Biochemist: The target is the RNA polymerase sigma-70 region 2 domain-containing protein from Actinoplanes.

Target sequence: MRISLRRPSLTRDAVPEVDFGSLMDRVSRGDREAFAVLYDQTSGPVRDRIQARLVHPHSTTTLVAAVYVEVWWLAGCYAGPPSGVTGWIHGIAERRLRDRRPQPPVPAASTERTIEVRELADLLGRAPEELTSYR

Starting minibinder: SELLKKLAEELVEAHKAGDEEAIEETLERIRESGISKIAVFAELNDLLWEARDAGDEELAEIVVQAILSYKAFVEENQ

Predicted structure:
């Protein structure tokens, strides 16, 4: 008997059914729950990209926050296919890394209280400390 | 605010007309007004979805151009 009680190989079409194009439209209309889903599904690789490029890693959270605040404001301007959404977000991250000025090291507590981190925390409905928890 | 709505609409009209001088003048007036960029983006996004909800795809594209030009303006002045 070769019956395998395997989970099907999950594809985007199977589960979850959330479409990045639909998320972007909802975000552009001010839907904070859609924004939280988008953040949770995409921010890990974005954070890794930023972390790998910074000499002083306590700036990582502020740059991640700056990226996602920009995503919040510009979601309606995204003109590509749903499959291009993650590439678009990584493009924002790359621009901010390229344009970032060298700055003196800042304490981790200061990073938690930056305007960008506070704005992202408010948009997500989370405490700023949740955003600065590096894992 | 009434001033924010007026300025955002002027920016969109300047883009609709392709009037580069009016675009630059309106962007400068937005900056001089002291209105936060958060509020400006929120108003422009409201205009975007008002156009989309009305089925006016041409106006929606003009509002997208206004949003992008305002973002570029903000970045140049930081």
């Amino acid at each position: 008997m070769r019956i395998s009680l395997r989970r099907p190989s999950l594809t985007r079409d199977a589960v979850p059914e959330v479409d990045f194009g639909s998320l972007m439209d909802r975000v552009s209309r001010g839907d904070r729950e859609a924004f939280a889903v988008l953040y949770d599904q995409t921010s890990g690789p974005v954070r890794d990209r930023i972390q790998a490029r910074l000499v002083h890693p306590h700036s990582t959270t502020t740059l991640v926050a700056a990226v996602y605040v920009e995503v919040w404001w510009l979601a309606g301007c995204y003109a590509g296919p749903p499959s291009g959404v993650t590439g678009w977000i990584h493009g924002i991250a790359e621009r901010r890394l390229r344009d970032r000025r060298p700055q003196p090291p800042v304490p981790a507590a200061s990073t938690e209280r930056t305007i960008e981190v506070r704005e992202l925390a408010d948009l997500l409905g989370r405490a700023p400390e949740e955003l600065t928890s590096y894992r | 605010s009434e001033l924010l709505k007026k300025l955002a609409e002027e920016l969109v009209e300047a883009h609709k007309a392709g009037d580069e001088e009016a675009i630059e003048e309106t962007l400068e007036r937005i900056r001089e007004s002291g209105i936060s960029k958060i509020a400006v983006f929120a108003e422009l996004n409201d205009l975007l979805w008002e156009a989309r909800d009305a089925g006016d795809e041409e106006l929606a594209e003009i509002v997208v151009q206004a949003i992008l030009s305002y973002k570029a303006f903000v970045e140049e002045n930081q």

Structural biologist: All the structures and outcomes here are computed predictions, untested by experiment.

Biochemist: What does the binder edit I67D do to binding?

Structural biologist: Predicted binding falls sharply, so the starting design remains our reference. I67, on binder helix 4, rests against target C77, and with aspartate there the binder has no reliable placement. Putting a charge into a nonpolar contact is probably costly.

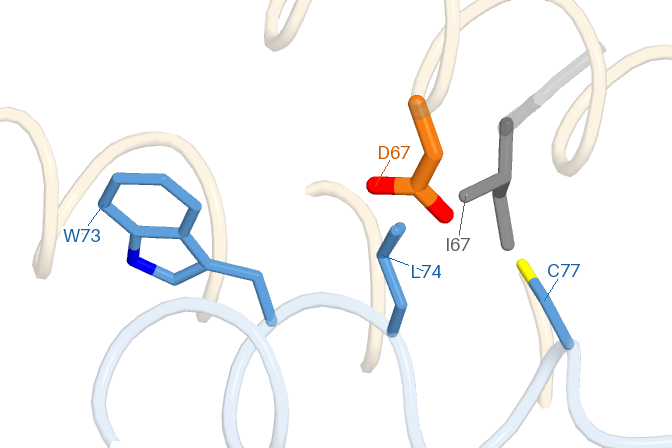
I67D, with the old side chain in gray, the new one in orange, and target W73, L74 and C77 in blue. These views use one predicted model apiece and draw its polar contacts as dashes; the text follows the consensus of the predictions, so the two can differ.

Biochemist: Is I38T with V64E a neutral change?

Structural biologist: No, it's predicted to be detrimental, and the pair is dropped. On binder helix 3, I38 touches target W73 and E119, whereas threonine makes no lasting contact. On helix 4, glutamate still meets target C77 as V64 does, but brings a negative charge. Either edit could be responsible.

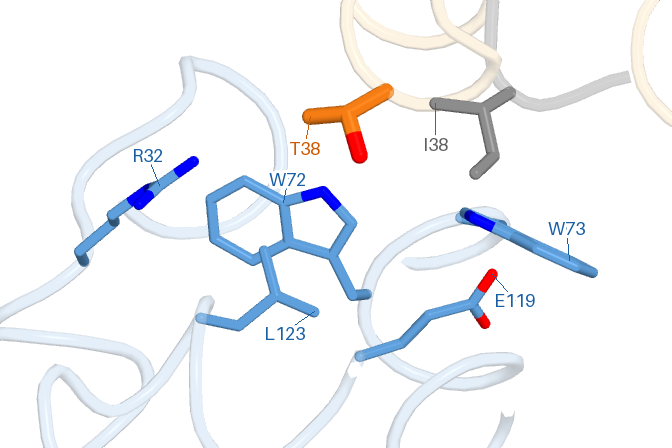
I38T, shown with target R32, W72, W73, E119 and L123.

Biochemist: Is L3E with E57K bad news for binding?

Structural biologist: No, good news: predicted binding rises, and this variant becomes the reference. Neither position 3 on helix 1 nor position 57 on helix 4 holds a contact with the target, before or after. Binder I38 also loses its contact with target W73, so the contacts don't explain the gain.

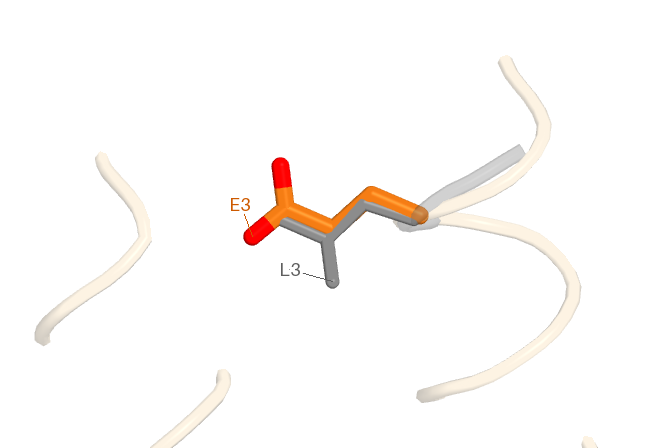
L3E, with the old binder laid onto the new pose and no target residue close enough to draw.

Biochemist: Is the I38E and F41A variant a stronger or weaker binder than the reference?

Structural biologist: Much weaker in the prediction, with no convincing bound arrangement. In the reference, binder I38 lies against target E119 and L123, and binder F41, a turn along helix 3, meets target W73. Alanine removes the ring that partners that tryptophan, while glutamate could repel E119. Both may contribute.

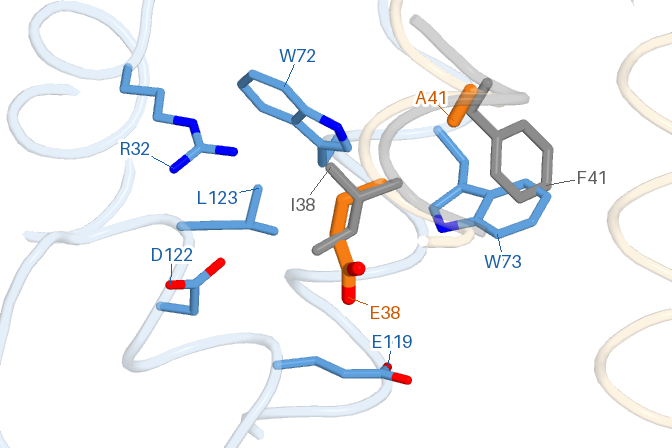
I38E and F41A, shown with target R32, W72, W73, E119, D122 and L123.

Biochemist: Suppose someone swaps in N45V and R52S. Is that an upgrade?

Structural biologist: No, a large predicted downgrade, leaving the binder's position uncertain. From binder helix 3, N45 hydrogen-bonds to the backbone of target W73, and R52 to that of target G76. Valine's side chain cannot make such a bond and serine is probably too short, though I can't separate their effects.

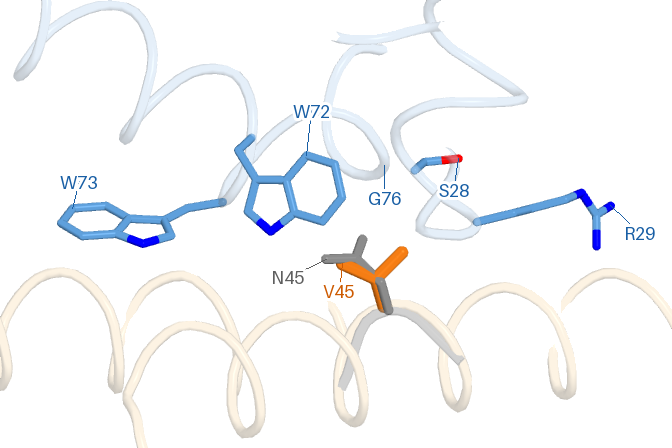
N45V, with the variant laid onto the earlier design's pose beside target S28, R29, W72, W73 and G76.

Biochemist: What's the likely effect of I67Y with K71A?

Structural biologist: A heavy loss in predicted binding, and no dependable complex emerges. Binder I67 normally sits against target C77, where tyrosine may be too bulky. Binder K71 runs alongside target E70, W73 and L74 and forms a salt bridge with E70. Alanine would give up that reach and pairing, even while removing a positive charge near target R95.

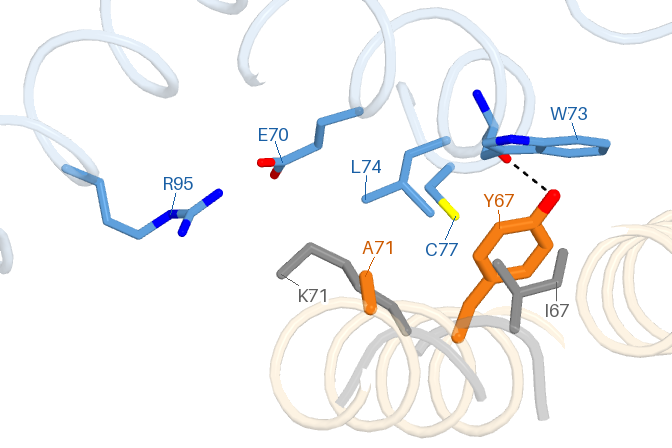
I67Y and K71A, shown with target E70, W73, L74, C77 and R95.

Biochemist: Summarise the consequence of I38T on its own.

Structural biologist: Enhanced binding is predicted, and I38T joins L3E and E57K in the reference. Isoleucine's contacts with target E119 and L123 give way to a glancing touch on target W73, and binder L68 gains a contact with target C77. The smaller side chain may let the helices settle better. This also points to V64E as the trouble in the earlier pair, although that variant lacks L3E and E57K.

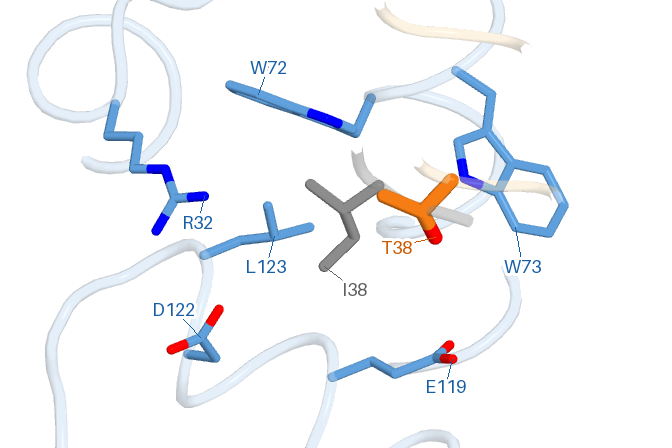
I38T, shown with target R32, W72, W73, E119, D122 and L123.

Biochemist: Is E25K with L48R neutral as far as binding goes?

Structural biologist: No, it's computed to be very detrimental, with no trustworthy pose. Binder E25, on helix 2, has no regular target partner, but L48 on helix 3 lies against target G76. Glycine leaves its backbone exposed for a nonpolar side chain to cover, and a long, charged arginine may do that poorly. I suspect L48R, though it isn't isolated.

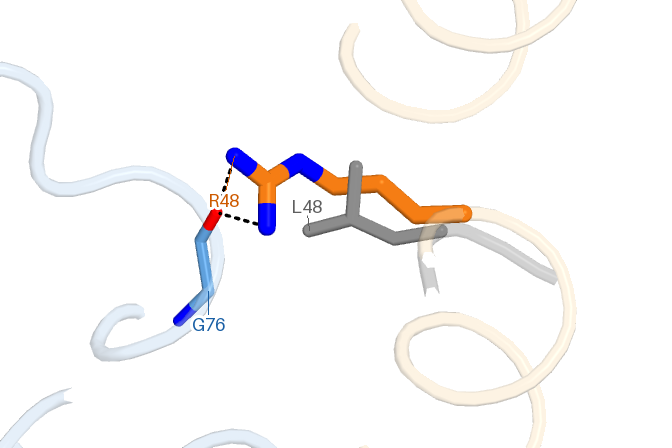
L48R, shown with target G76.

Biochemist: Is F41L bad news?

Structural biologist: Yes, predicted binding suffers, so F41 stays. Leucine still touches target W73, but binder K71 loses its contact with target L74 and comes near the like charge of target R96. Phenylalanine's flat, nonpolar ring probably fits the tryptophan better than a branched side chain does.

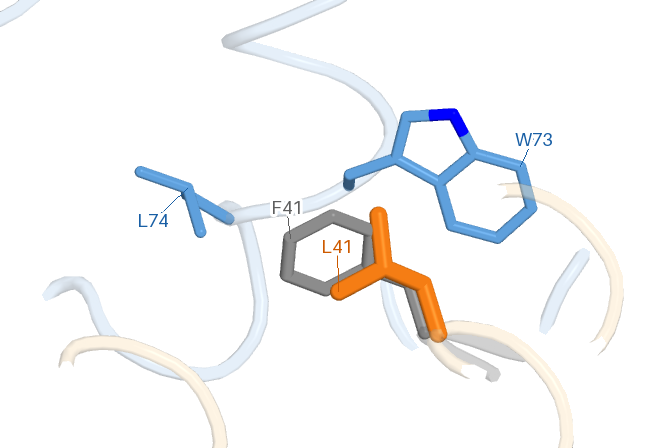
F41L, shown with target W73 and L74.

Biochemist: Does D53A make a stronger or weaker binder than the reference?

Structural biologist: A weaker one, as modelled. D53, on binder helix 3, forms a salt bridge with target R29, while alanine holds no contact with the target. Losing that charge pair is the simplest explanation.

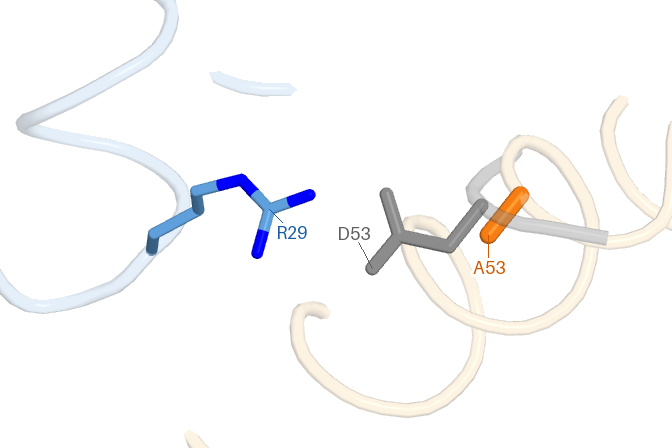
D53A, shown with target R29.

Biochemist: Would swapping in F41H and L48F be an upgrade?

Structural biologist: No, a steep downgrade is predicted, and the binder finds no clear seat. Histidine keeps a ring at position 41, opposite target W73, but a smaller, more polar one. Phenylalanine at 48 may crowd target G76, where leucine fits. The damage could come from either.

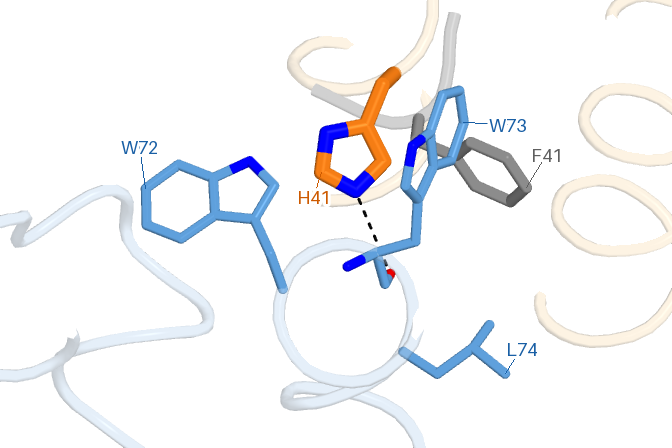
F41H, shown with target W72, W73 and L74.

Biochemist: What should we expect from D53W?

Structural biologist: A large loss in predicted binding. The salt bridge to target R29 goes, tryptophan finds no stable partner, and the binder shifts. Binder K37 now pairs with target E119 and binder K71 touches target W73, but binder L68 leaves target C77 and binder E75 loses a salt bridge to target R95. Since alanine costs less, the bulk probably adds a penalty beyond the missing charge.

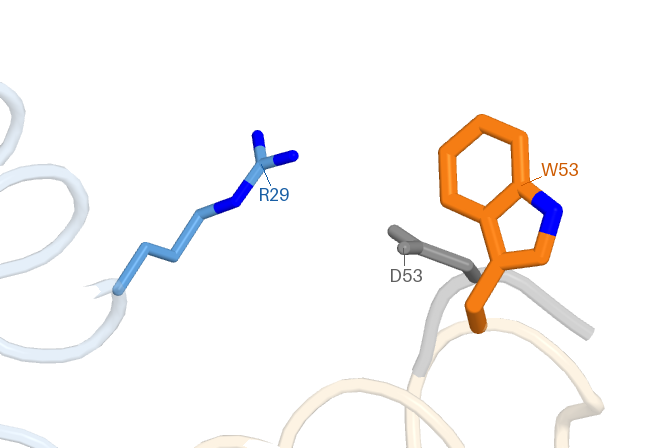
D53W, shown with target R29.

Biochemist: Sum up what F41T does to binding.

Structural biologist: It greatly reduces predicted binding, leaving no well-defined complex. Threonine is short and partly polar, so it presumably cannot cover target W73 as phenylalanine does. Together with leucine's milder loss, this suggests the position needs a broad hydrophobic surface.

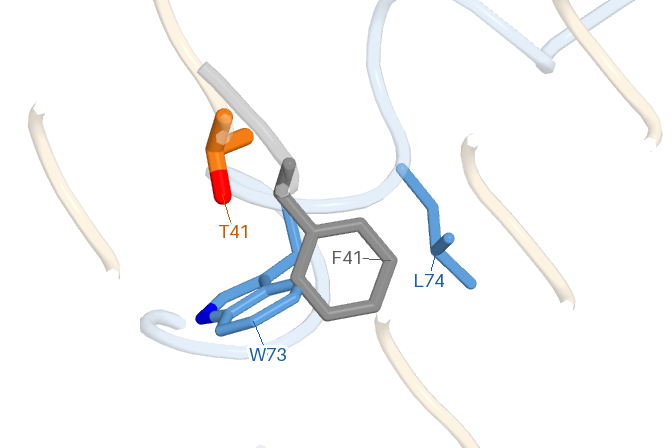
F41T, shown with target W73 and L74.

Biochemist: Is K37E with L48I a neutral change?

Structural biologist: No, it's predicted to be strongly detrimental. Binder K37, on helix 3, leans on target W73, whereas glutamate sits near target E119 and may repel it. Isoleucine at 48 keeps the contact with target G76, though it branches differently from leucine. Binder N45 gains a hydrogen bond to the G76 backbone, binder L68 moves from target C77 to L74, and binder E75 loses its bridge to target R95. Charge repulsion is plausible, but either edit could drive the rearrangement.

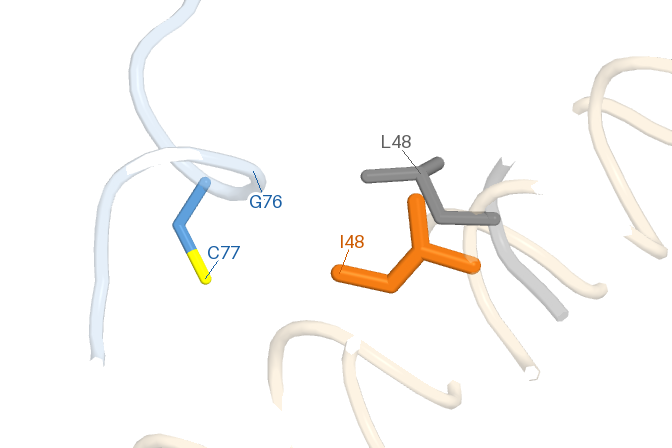
L48I, shown with target G76 and C77.

Biochemist: Frankly, is K71H with Q78A bad news?

Structural biologist: No, predicted binding rises, and both edits enter the reference. Binder K71 contacts target E70 and L74 and forms a salt bridge with E70, but sits near positive target R95. Histidine keeps both contacts, hydrogen-bonds to E70 and also reaches target W73. Being mostly uncharged, it probably eases the repulsion. Binder T38 gains a hydrogen bond to W73 too. At the binder's tail, Q78A removes only a faint contact with target R101. Histidine looks the likelier contributor, but no variant separates the two.

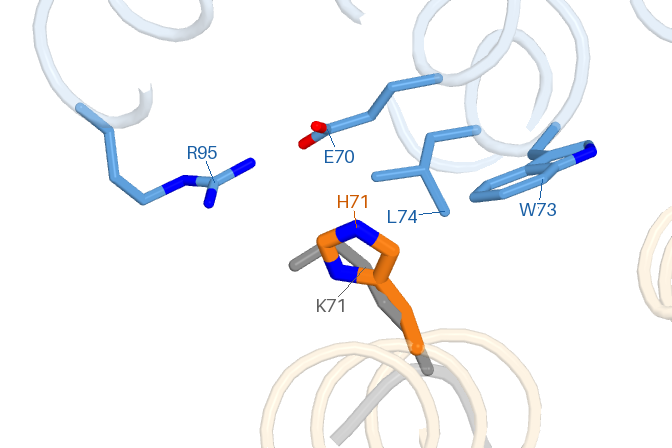
K71H, shown with target E70, W73, L74 and R95.

Biochemist: Is the T38M and E75Q variant stronger or weaker than that reference?

Structural biologist: Neither: it's predicted to be about on par, so the reference stands. Methionine trades threonine's hydrogen bond to target W73 for contacts with target E119 and L123. On binder helix 4, E75 has salt bridges to target R95 and R96 but lies near negative target E70. Glutamine sheds both the attraction and the repulsion, merely brushing W73, R95 and R96. Gains and losses may cancel.

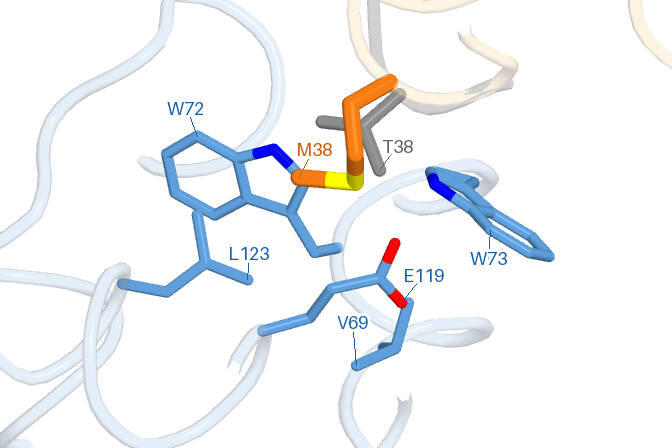
T38M, shown with target V69, W72, W73, E119 and L123.

Biochemist: Suppose A39K goes in. Is that an upgrade?

Structural biologist: No, the prediction is more of a wash, and it isn't kept. Although position 39 is on binder helix 3, neither alanine nor lysine consistently touches the target, which probably explains the tolerance.

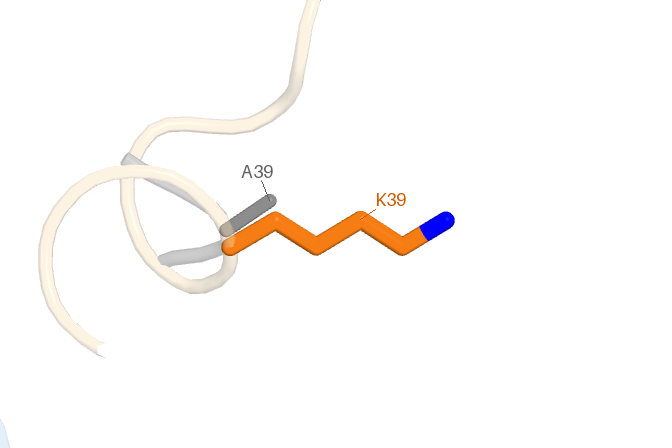
A39K, with no target residue near enough to draw.

Biochemist: What's the likely effect of F41G with R52Q?

Structural biologist: A severe loss in predicted binding, and the binder can no longer be placed with any certainty. Glycine strips away the ring that binder F41 sets against target W73, and may also loosen helix 3. Glutamine is shorter than arginine and uncharged, so it may miss the hydrogen bond that binder R52 makes to the backbone of target G76. The other losses at position 41 suggest glycine could be enough, but the cost of each edit is unknown.

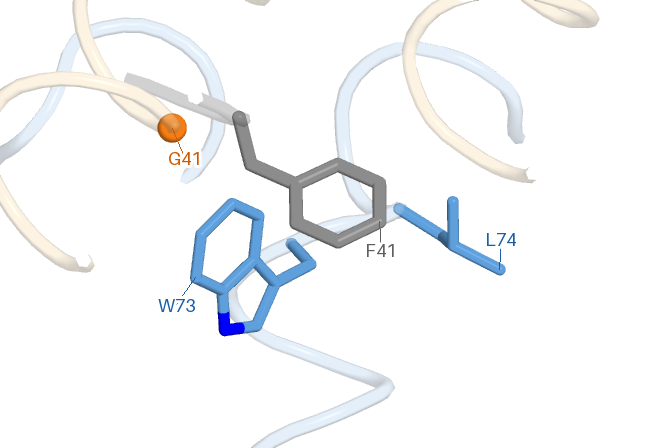
F41G, shown with target W73 and L74.

Biochemist: Summarise what V64K means for binding.

Structural biologist: Predicted binding is essentially unaltered, so V64 stays. On binder helix 4, lysine contacts target C77 just as valine does, perhaps through the hydrocarbon part of its side chain. If V64E is harmful, the cause may therefore be glutamate's negative charge or shape, since a positive charge is tolerated.

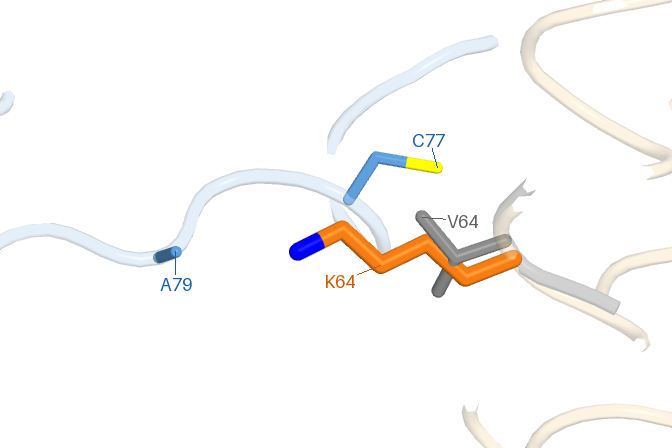
V64K, shown with target C77 and A79.

Biochemist: Which design comes out best overall?

Structural biologist: The one carrying L3E, I38T, E57K, K71H and Q78A. It is predicted to bind far better than the starting design, and its interface is modelled with confidence.

Final minibinder: SEELKKLAEELVEAHKAGDEEAIEETLERIRESGISKTAVFAELNDLLWEARDAGDKELAEIVVQAILSYHAFVEENA

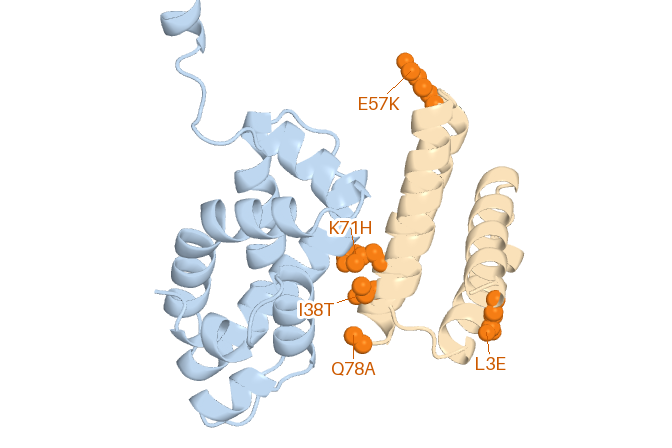
The whole final complex, with the target in pale blue, the binder in pale orange and the side chains that differ from the start as orange spheres.

Biochemist: So what does this target want from a binder?

Structural biologist: The predictions favor two helices covering the target patch around W73, G76 and C77. On binder helix 3, they favor phenylalanine at 41 against target W73 and an acidic side chain at 53 to pair with target R29, both supported by single edits. They also seem to favor leucine at 48 over target G76, hydrogen-bond donors at 45 and 52 that reach the target backbone, and lysine at 37, though that evidence comes from paired edits. A small, polar threonine suits position 38, and methionine may serve too.

On binder helix 4, the favored design sets aliphatic side chains at 64, 67 and 68 around target C77, with lysine tolerated at 64. It has histidine at 71, which can bond to target E70 without holding a full positive charge near target R95. The salt bridges from binder E75 may be dispensable.

The predictions argue against a smaller or more polar side chain at binder position 41, aspartate at 67, and losing the acid at 53, especially to something bulky. More tentatively, they discourage glutamate at 37, 38 or 64, and larger side chains at 48 or 67.